The target is a transcriptional antiterminator from Hahella, or possibly one domain of it, and the binder is a helical miniprotein of 90 residues.

Target sequence: MTSDYKPITCDRHDFLEIACLYHYDITIETIDEQRIRGQAVTTRTLADKTEWLVYKCDDSTRQIHLDRIKAITPLAPMARFQRQNIN

Starting binder: SRMERLKRELEELIERVKREGVTPEIVEAVRETLQGLLREVENSPDYEGMRKQAGIIRVGLVILEEAKASGEPEPLVLVMERIRELLNEQ

Predicted structure:
């Protein structure tokens, strides 16, 4: 694989978009030290420009402001990334 | 607009990949279109609201190079369709 075009690097949106693309089951670590488990669905940018991760938890769809996310960790060992800081 | 032209090219390339698979000519065309879309997003005065689009396009460029090596079209179609979806949310 070549990395001379646009490598996946430190932009927080890249890892969030990978998680949503493959609908990874992830652990979301919040900046206030809570841990949330859910399946990534999509990211959403609202009219006020706030950015949110939409995820499924059990049978409900929830969302969390990107600024509240400290890190995400895919549960599958063969995921494309390991624990990544978002903030 | 250039953005609208590139979106139409992306639509056409999605169908070509589905029909023809991953060929060298398609890889080059997809690379050029995705790079063009990324430039338009990154240089937009509205970039603050388009960070997710930039992110998925960057992911698409990585997946394109993987598809070139593997010859497998399905991951490429998946990410190209996702890029289209996010660009149309604007």
């Amino acid at each position: 694989m070549t990395s001379d075009y646009k490598p996946i690097t430190c932009d927080r949106h890249d890892f969030l978009e990978i998680a949503c693309l493959y609908h990874y089951d992830i652990t979301i670590e919040t900046i206030d030290e809570q841990r949330i488990r859910g399946q990534a669905v999509t990211t959403r940018t609202l009219a006020d420009k706030t950015e949110w991760l939409v995820y499924k938890c059990d049978d409900s769809t929830r969302q969390i402001h990107l600024d509240r996310i400290k890190a995400i960790t895919p549960l599958a060992p063969m995921a494309r990334f390991q624990r990544q800081n978002i903030n | 607009s250039r953005m609208e032209r590139l979106k139409r090219e992306l639509e056409e390339l999605i169908e070509r990949v589905k029909r023809e698979g991953v060929t060298p000519e398609i890889v080059e065309a997809v690379r050029e279109t995705l790079q063009g879309l990324l430039r338009e997003v990154e240089n937009s005065p509205d970039y603050e609201g388009m960070r997710k689009q930039a992110g998925i396009i960057r992911v698409g460029l990585v997946i394109l190079e993987e598809a070139k090596a593997s010859g497998e079209p399905e991951p490429l179609v998946l990410v190209m369709e996702r890029i289209r979806e996010l660009l149309n949310e604007q």

The site centres on a helical stretch of the target carrying His13, Asp14, Glu17, Ile18, Leu21 and Tyr22. Beside it lie a strand running from Thr42 to Thr45 and loops bearing Ile8, Asp11 and Arg80. The binder meets this surface mainly through its third and fourth helices. All structures and binding outcomes here come from computation, not measurement. Each variant is built on the running best and compared with it.

What happens when G49Y, K52F and V59F enter the third helix together? Predicted binding is improved. Gly49 only grazed the target, whereas tyrosine lies against its Thr45, Ala47 and Lys49 and hydrogen-bonds to the Ala47 backbone. Phe52 gives up lysine's hydrogen bond to the target's Thr43 backbone but nestles among His13, Leu16, Glu17, Thr43, Glu51 and Leu66. Phe59 leaves the target's Asp14, keeps Ile18 and reaches Leu21, Tyr22 and Arg80. Salt bridges also appear from binder Glu48 to target Lys49 and from binder Arg82 to target Glu17. The rings probably bury more surface, though none can be credited alone. This becomes the running best.

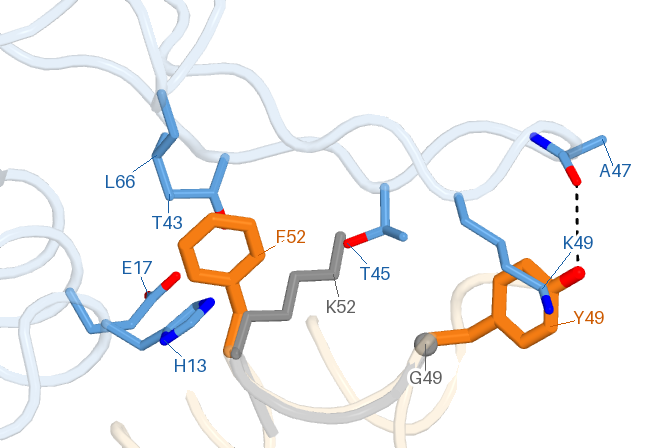
K52F and G49Y near target His13, Glu17, Thr43, Thr45 and Lys49, with old side chains gray, new ones orange and target residues blue. These views use one predicted model apiece and draw its polar contacts as dashes; the text follows the consensus of the predictions, so the two can differ.

How does the design respond to E66Q with L86F? It is predicted to bind far more weakly, and no reliable bound structure emerges. Glutamine lacks the charge with which Glu66, on the third helix, paired with the target's Arg80. Phenylalanine puts a ring on the fourth helix where Leu86 brushed the target's polar Glu17, Thr42 and Thr43. Either could be responsible, and neither is kept.

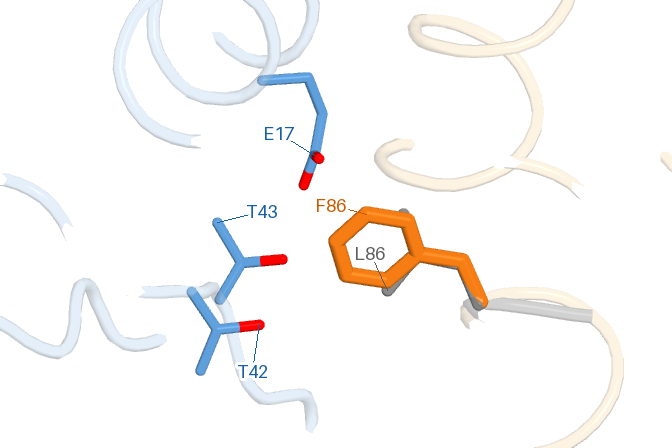
L86F, laid onto the earlier design's pose, beside target Glu17, Thr42 and Thr43.

What about a pair of arginines, A54R and L78R? This variant is predicted to bind more tightly. Ala54, on the third helix, had no lasting contact, while arginine forms a salt bridge with the target's Asp11. On the fourth helix, Leu78 rested on the target's Leu21 and Tyr22; arginine keeps the Leu21 contact and hydrogen-bonds to its backbone. Binder Arg58 also gains a hydrogen bond to the target's Thr9 backbone. Long, positive side chains plausibly suit this partly acidic surface, and both are carried forward.

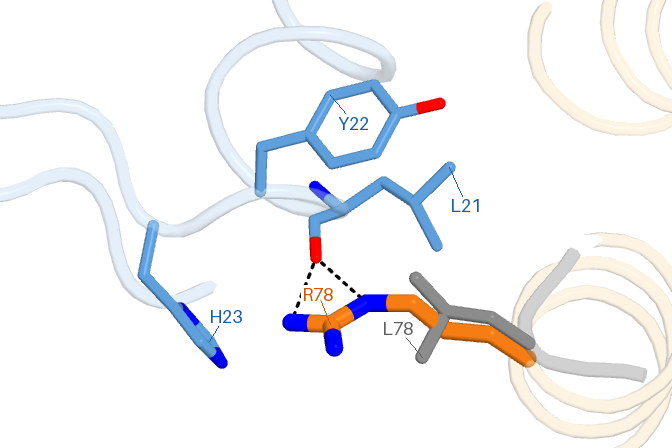
L78R beside target Leu21, Tyr22 and His23.

Where do F52R and V62Y lead? Predicted binding is greatly reduced, and the model cannot place the binder with confidence. Arginine brings a charge to the spot where Phe52 lay among the target's His13, Leu16 and Leu66, and tyrosine adds bulk where Val62 met the target's Ile8. Lost ring packing or crowding could each explain it. The running best stands.

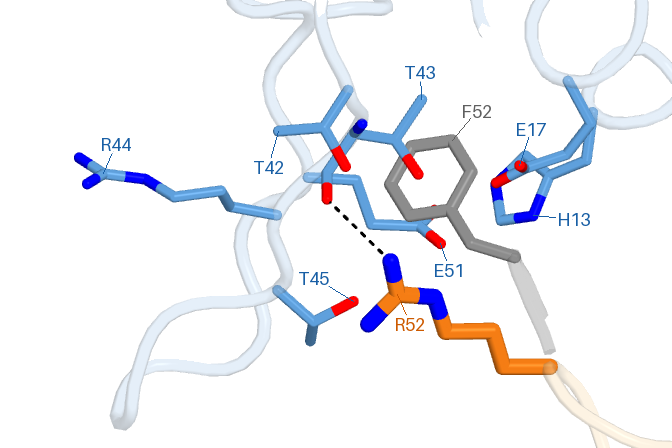
F52R among target His13, Glu17, Thr43, Arg44 and Glu51.

Suppose the third helix takes R51N and E66D: what follows? The result is much weaker predicted binding, so both are dropped. Asn51 still touches the target's His13, as arginine did, and adds a hydrogen bond to the target's Glu51. Asp66 keeps the salt bridge with target Arg80, while binder Glu48 loses some contact with target Lys49. These small shifts do not explain so large a fall, although the loss of arginine's charge may contribute.

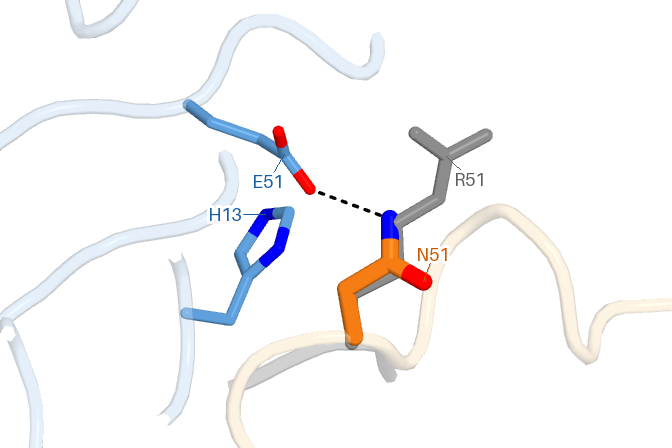
R51N beside target His13 and Glu51.

How do Y49N, I56V and R58H fare together? Predicted binding falls sharply, with no trustworthy pose to inspect. Each shortens a side chain on the third helix. Tyr49 covered the target's Thr45, Ala47 and Lys49, Ile56 leaned on its Glu17, and Arg58 bonded to its Thr9 backbone and Asp14. Shorter replacements may not reach these partners, but their effects cannot be separated, and the variant is set aside.

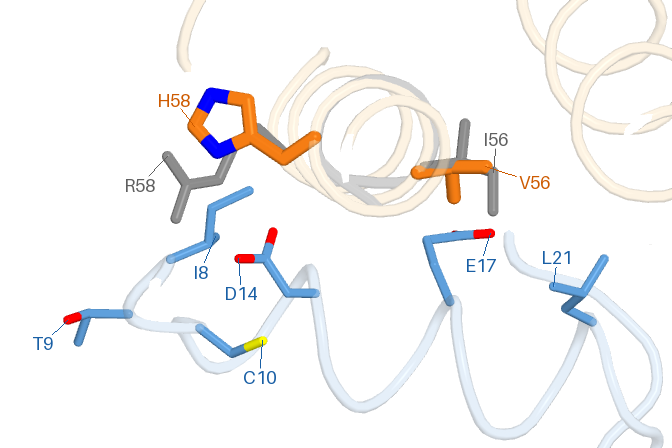
R58H and I56V, laid onto the earlier design's pose, near target Ile8, Thr9, Asp14, Glu17 and Leu21.

What comes of combining R51Y, R54M and L86Y? This variant is predicted to bind much more weakly, and its placement is uncertain. It removes the binder's arginines at the target's His13 and Asp11, and sets a ring near the target's Glu17, Thr42 and Thr43. Lost charge and added bulk are both candidates. None of the mutations is retained.

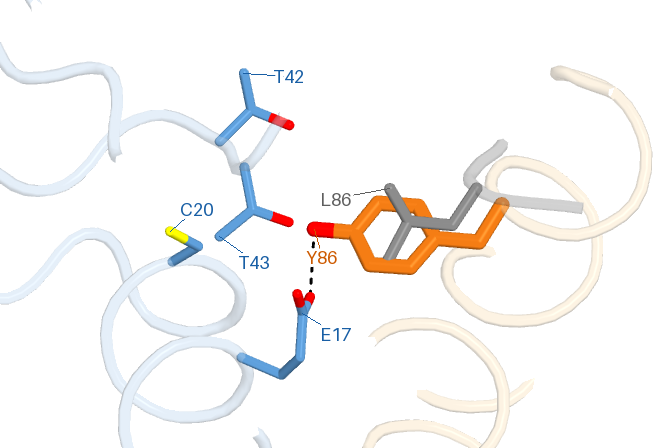
L86Y near target Glu17, Cys20, Thr42 and Thr43.

And L86Y by itself? Predicted binding is greatly reduced, again without a dependable pose, and the running best stays. This mutation is enough to cause a large loss, so the previous variant says little about its other mutations. Although Leu86 hardly touched the target, the space by target Glu17, Thr42 and Thr43 may be a poor fit for a rigid ring.

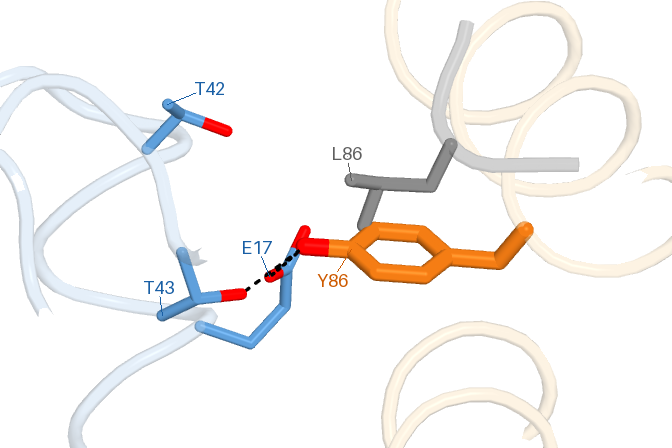
L86Y beside target Glu17, Thr42 and Thr43.

What does R51M do alone? It too is predicted to bind far more weakly, with no convincing complex, and is discarded. Arg51 lay against the target's His13, near its acidic Asp11 and Glu51. Methionine is long and flexible but neutral. Since the asparagine and tyrosine variants also lacked the charge, arginine's positive tip probably matters here.

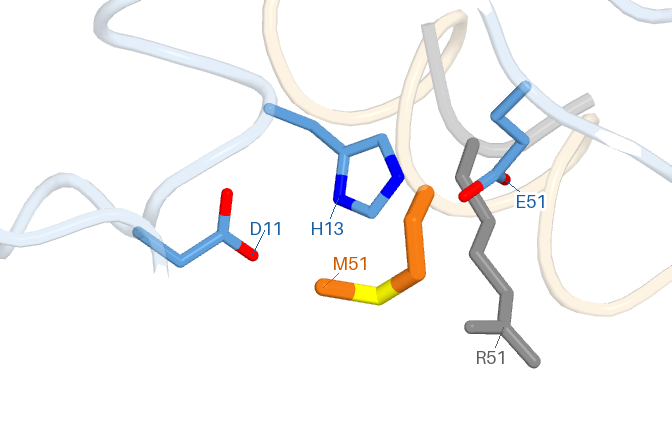
R51M, laid onto the earlier design's pose, near target Asp11, His13 and Glu51.

How does L86K compare? Predicted binding is improved, and this becomes the running best. Where leucine only skimmed the surface, lysine forms a salt bridge with the target's Glu17 and hydrogen-bonds to Thr43, including its backbone. Binder Arg78 also picks up contact with target Tyr22. A slender chain ending in a positive hydrogen-bond donor seems to suit this oxygen-rich patch in a way that leucine and the rings do not.

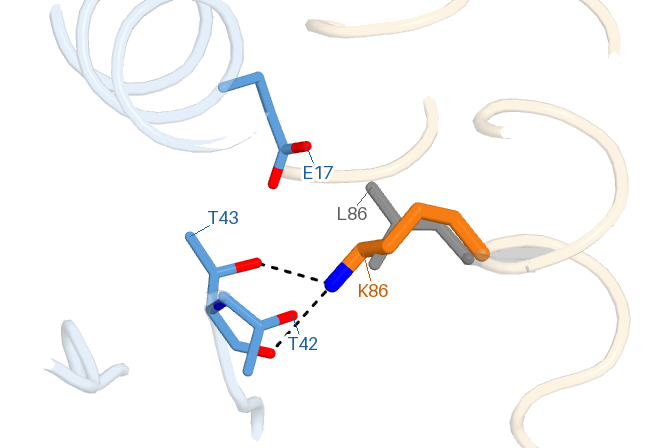
L86K beside target Glu17, Thr42 and Thr43.

What is the effect of I63D on the third helix? The variant is predicted to bind more weakly and is not kept. Ile63 lightly touched the target's Tyr22 and Arg80, and aspartate makes a new salt bridge with Arg80. That arginine already has a partner in binder Glu66, so the bridge may add too little to offset losing a hydrophobic side chain that is better suited to a helix.

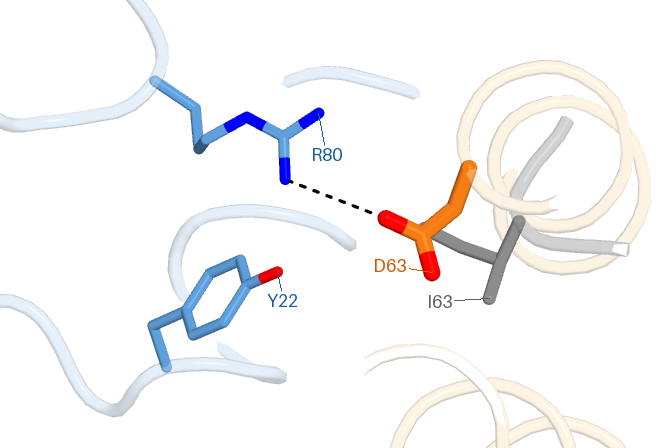
I63D beside target Tyr22 and Arg80.

What if the third helix receives I56Y? A large drop in predicted binding follows. Tyrosine keeps isoleucine's contact with the target's Glu17 and adds a hydrogen bond to its backbone, while binder Arg58 and Lys86 gain bonds to target Asp11 and Thr42. However, binder Glu48 loses target Lys49, and binder Tyr49 leaves target Thr45. The larger ring may shift the binder and loosen that end of the interface. Isoleucine stays.

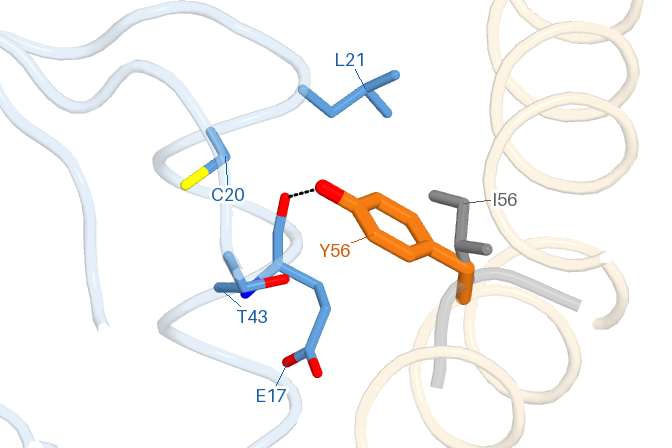
I56Y among target Glu17, Cys20, Leu21 and Thr43.

How does R58L turn out? Predicted binding is reduced. Leucine rests against the target's Ile8 and Thr9, but cannot make arginine's salt bridge to Asp14 or its hydrogen bond to the Thr9 backbone. Binder Glu48 and Tyr49 again lose their hold on target Lys49 and Thr45, respectively. The new nonpolar contact apparently does not repay the lost polar ones, and Arg58 remains.

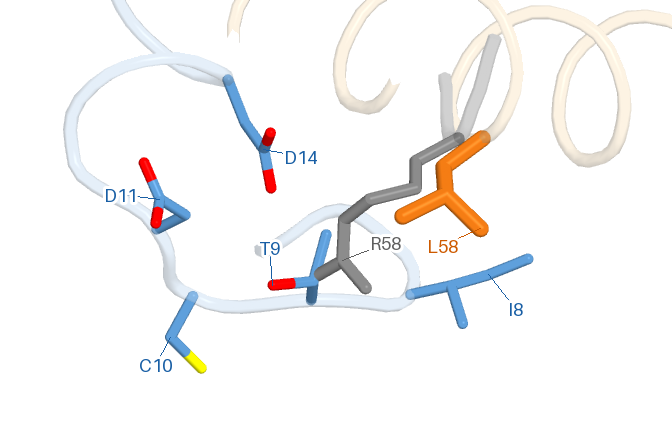
R58L near target Ile8, Thr9, Asp11 and Asp14.

What do E48K, V62I and R82F do as a set? The design is predicted to bind far more weakly, and the set is rejected. Lys48 loses glutamate's salt bridge with the target's Lys49, and Ile62 no longer holds the target's Ile8. On the fourth helix, Phe82 touches target Cys20 and Leu21 but forfeits arginine's bonds to Glu17 and Thr42. Binder Tyr49 also comes away from target Thr45 and Ala47. Any of these losses could contribute.

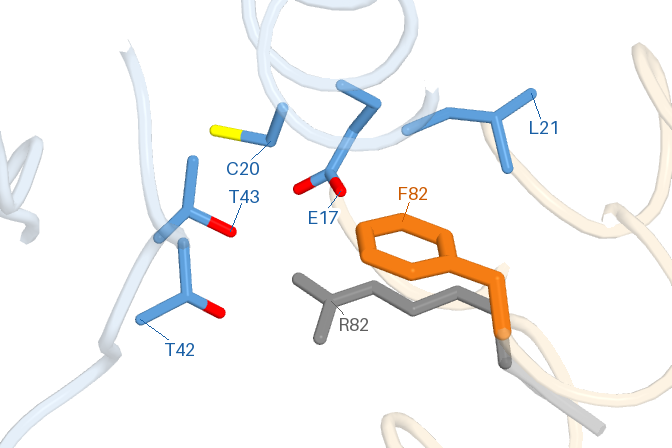
R82F among target Glu17, Cys20, Leu21, Thr42 and Thr43.

And what of E48R, early in the third helix? Predicted binding is reduced, so glutamate is kept. The salt bridge with the target's Lys49 disappears, and arginine only grazes the target's Glu51. As in the variant with lysine here, neighbouring binder Tyr49 loses target Thr45 and Ala47. The charge pair probably helps hold that ring in place.

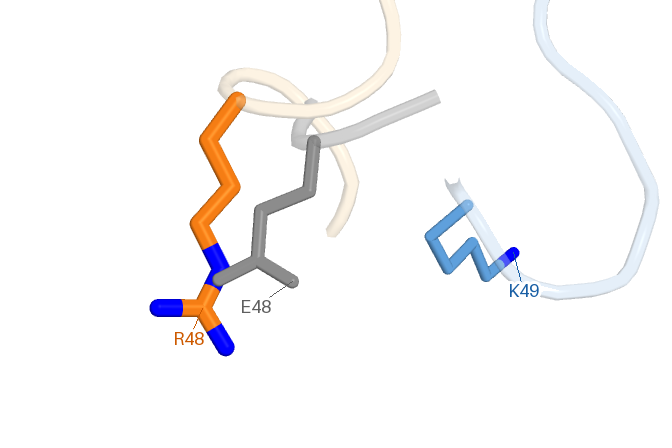
E48R beside target Lys49.

How does the pair E66M and A69E perform? It is predicted to bind more weakly and is not adopted. Methionine merely brushes the target's Arg80, where glutamate formed a salt bridge. Binder position 69 makes no stable contact as alanine or as glutamate. The lost bridge is the likelier cause, though this variant does not isolate it.

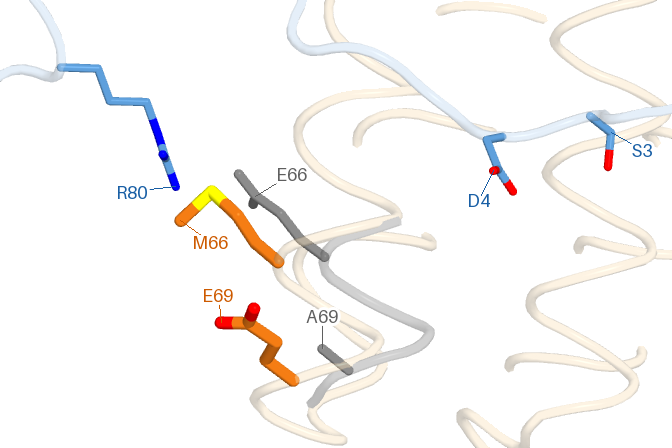
E66M and A69E with target Ser3, Asp4 and Arg80.

What happens with G55A and A69R on the third helix? Predicted binding is essentially unchanged, and the running best stays. Glycine skimmed the target's Asp14 and Glu17, while alanine sits against both and His13. Arg69, like alanine, finds no regular partner, and binder Arg54 loses its bridge to target Asp11. The gain and loss may cancel.

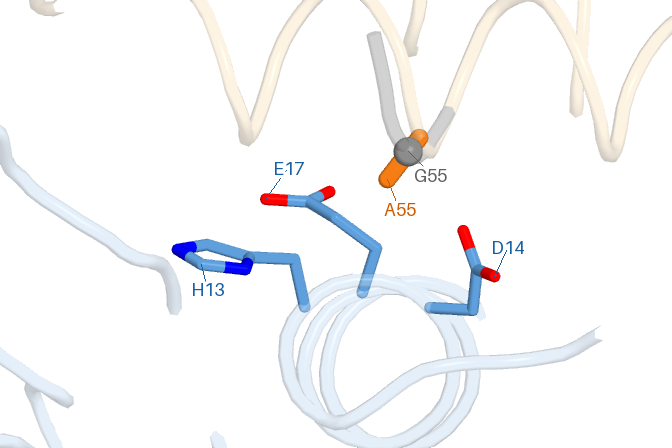
G55A beside target His13, Asp14 and Glu17.

The best design overall carries G49Y, K52F, A54R, V59F, L78R and L86K. It is predicted to bind far more tightly than the starting binder, with a confidently modelled interface.

Final binder: SRMERLKRELEELIERVKREGVTPEIVEAVRETLQGLLREVENSPDYEYMRFQRGIIRFGLVILEEAKASGEPEPLVRVMERIREKLNEQ

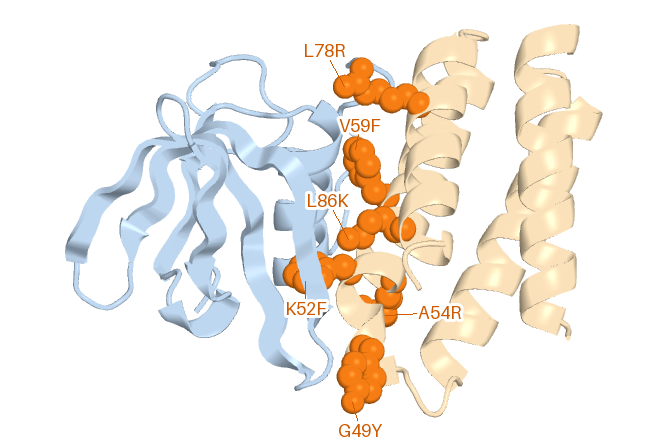
The final complex, with the target pale blue, the binder pale orange and the side chains that differ from the start as orange spheres.

So what does this target want? The predictions favor a binder with aromatic side chains on its third helix: Tyr49 at the target's Thr45 to Lys49, Phe52 among its His13, Leu16 and Leu66, and Phe59 over its Ile18, Leu21 and Tyr22, although these were only introduced as a group. Binder Ile56, Val62 and Val79 supply compact hydrophobic contacts.

Around these, the predictions favor long, positive side chains. Binder Arg51 meets the target's His13 and Glu51, Arg54 its Asp11, Arg58 its Asp14, Arg78 its Leu21 backbone, and Arg82 and Lys86 its Glu17 and the nearby threonines. Binder Glu48 and Glu66 answer the target's Lys49 and Arg80.

The changes to avoid in the binder are tyrosine at 56 or 86, nonpolar replacements at 51 or 58, a positive charge at 48 and aspartate at 63. A new hydrogen bond or salt bridge does not by itself guarantee better predicted binding, especially when established contacts are lost in exchange.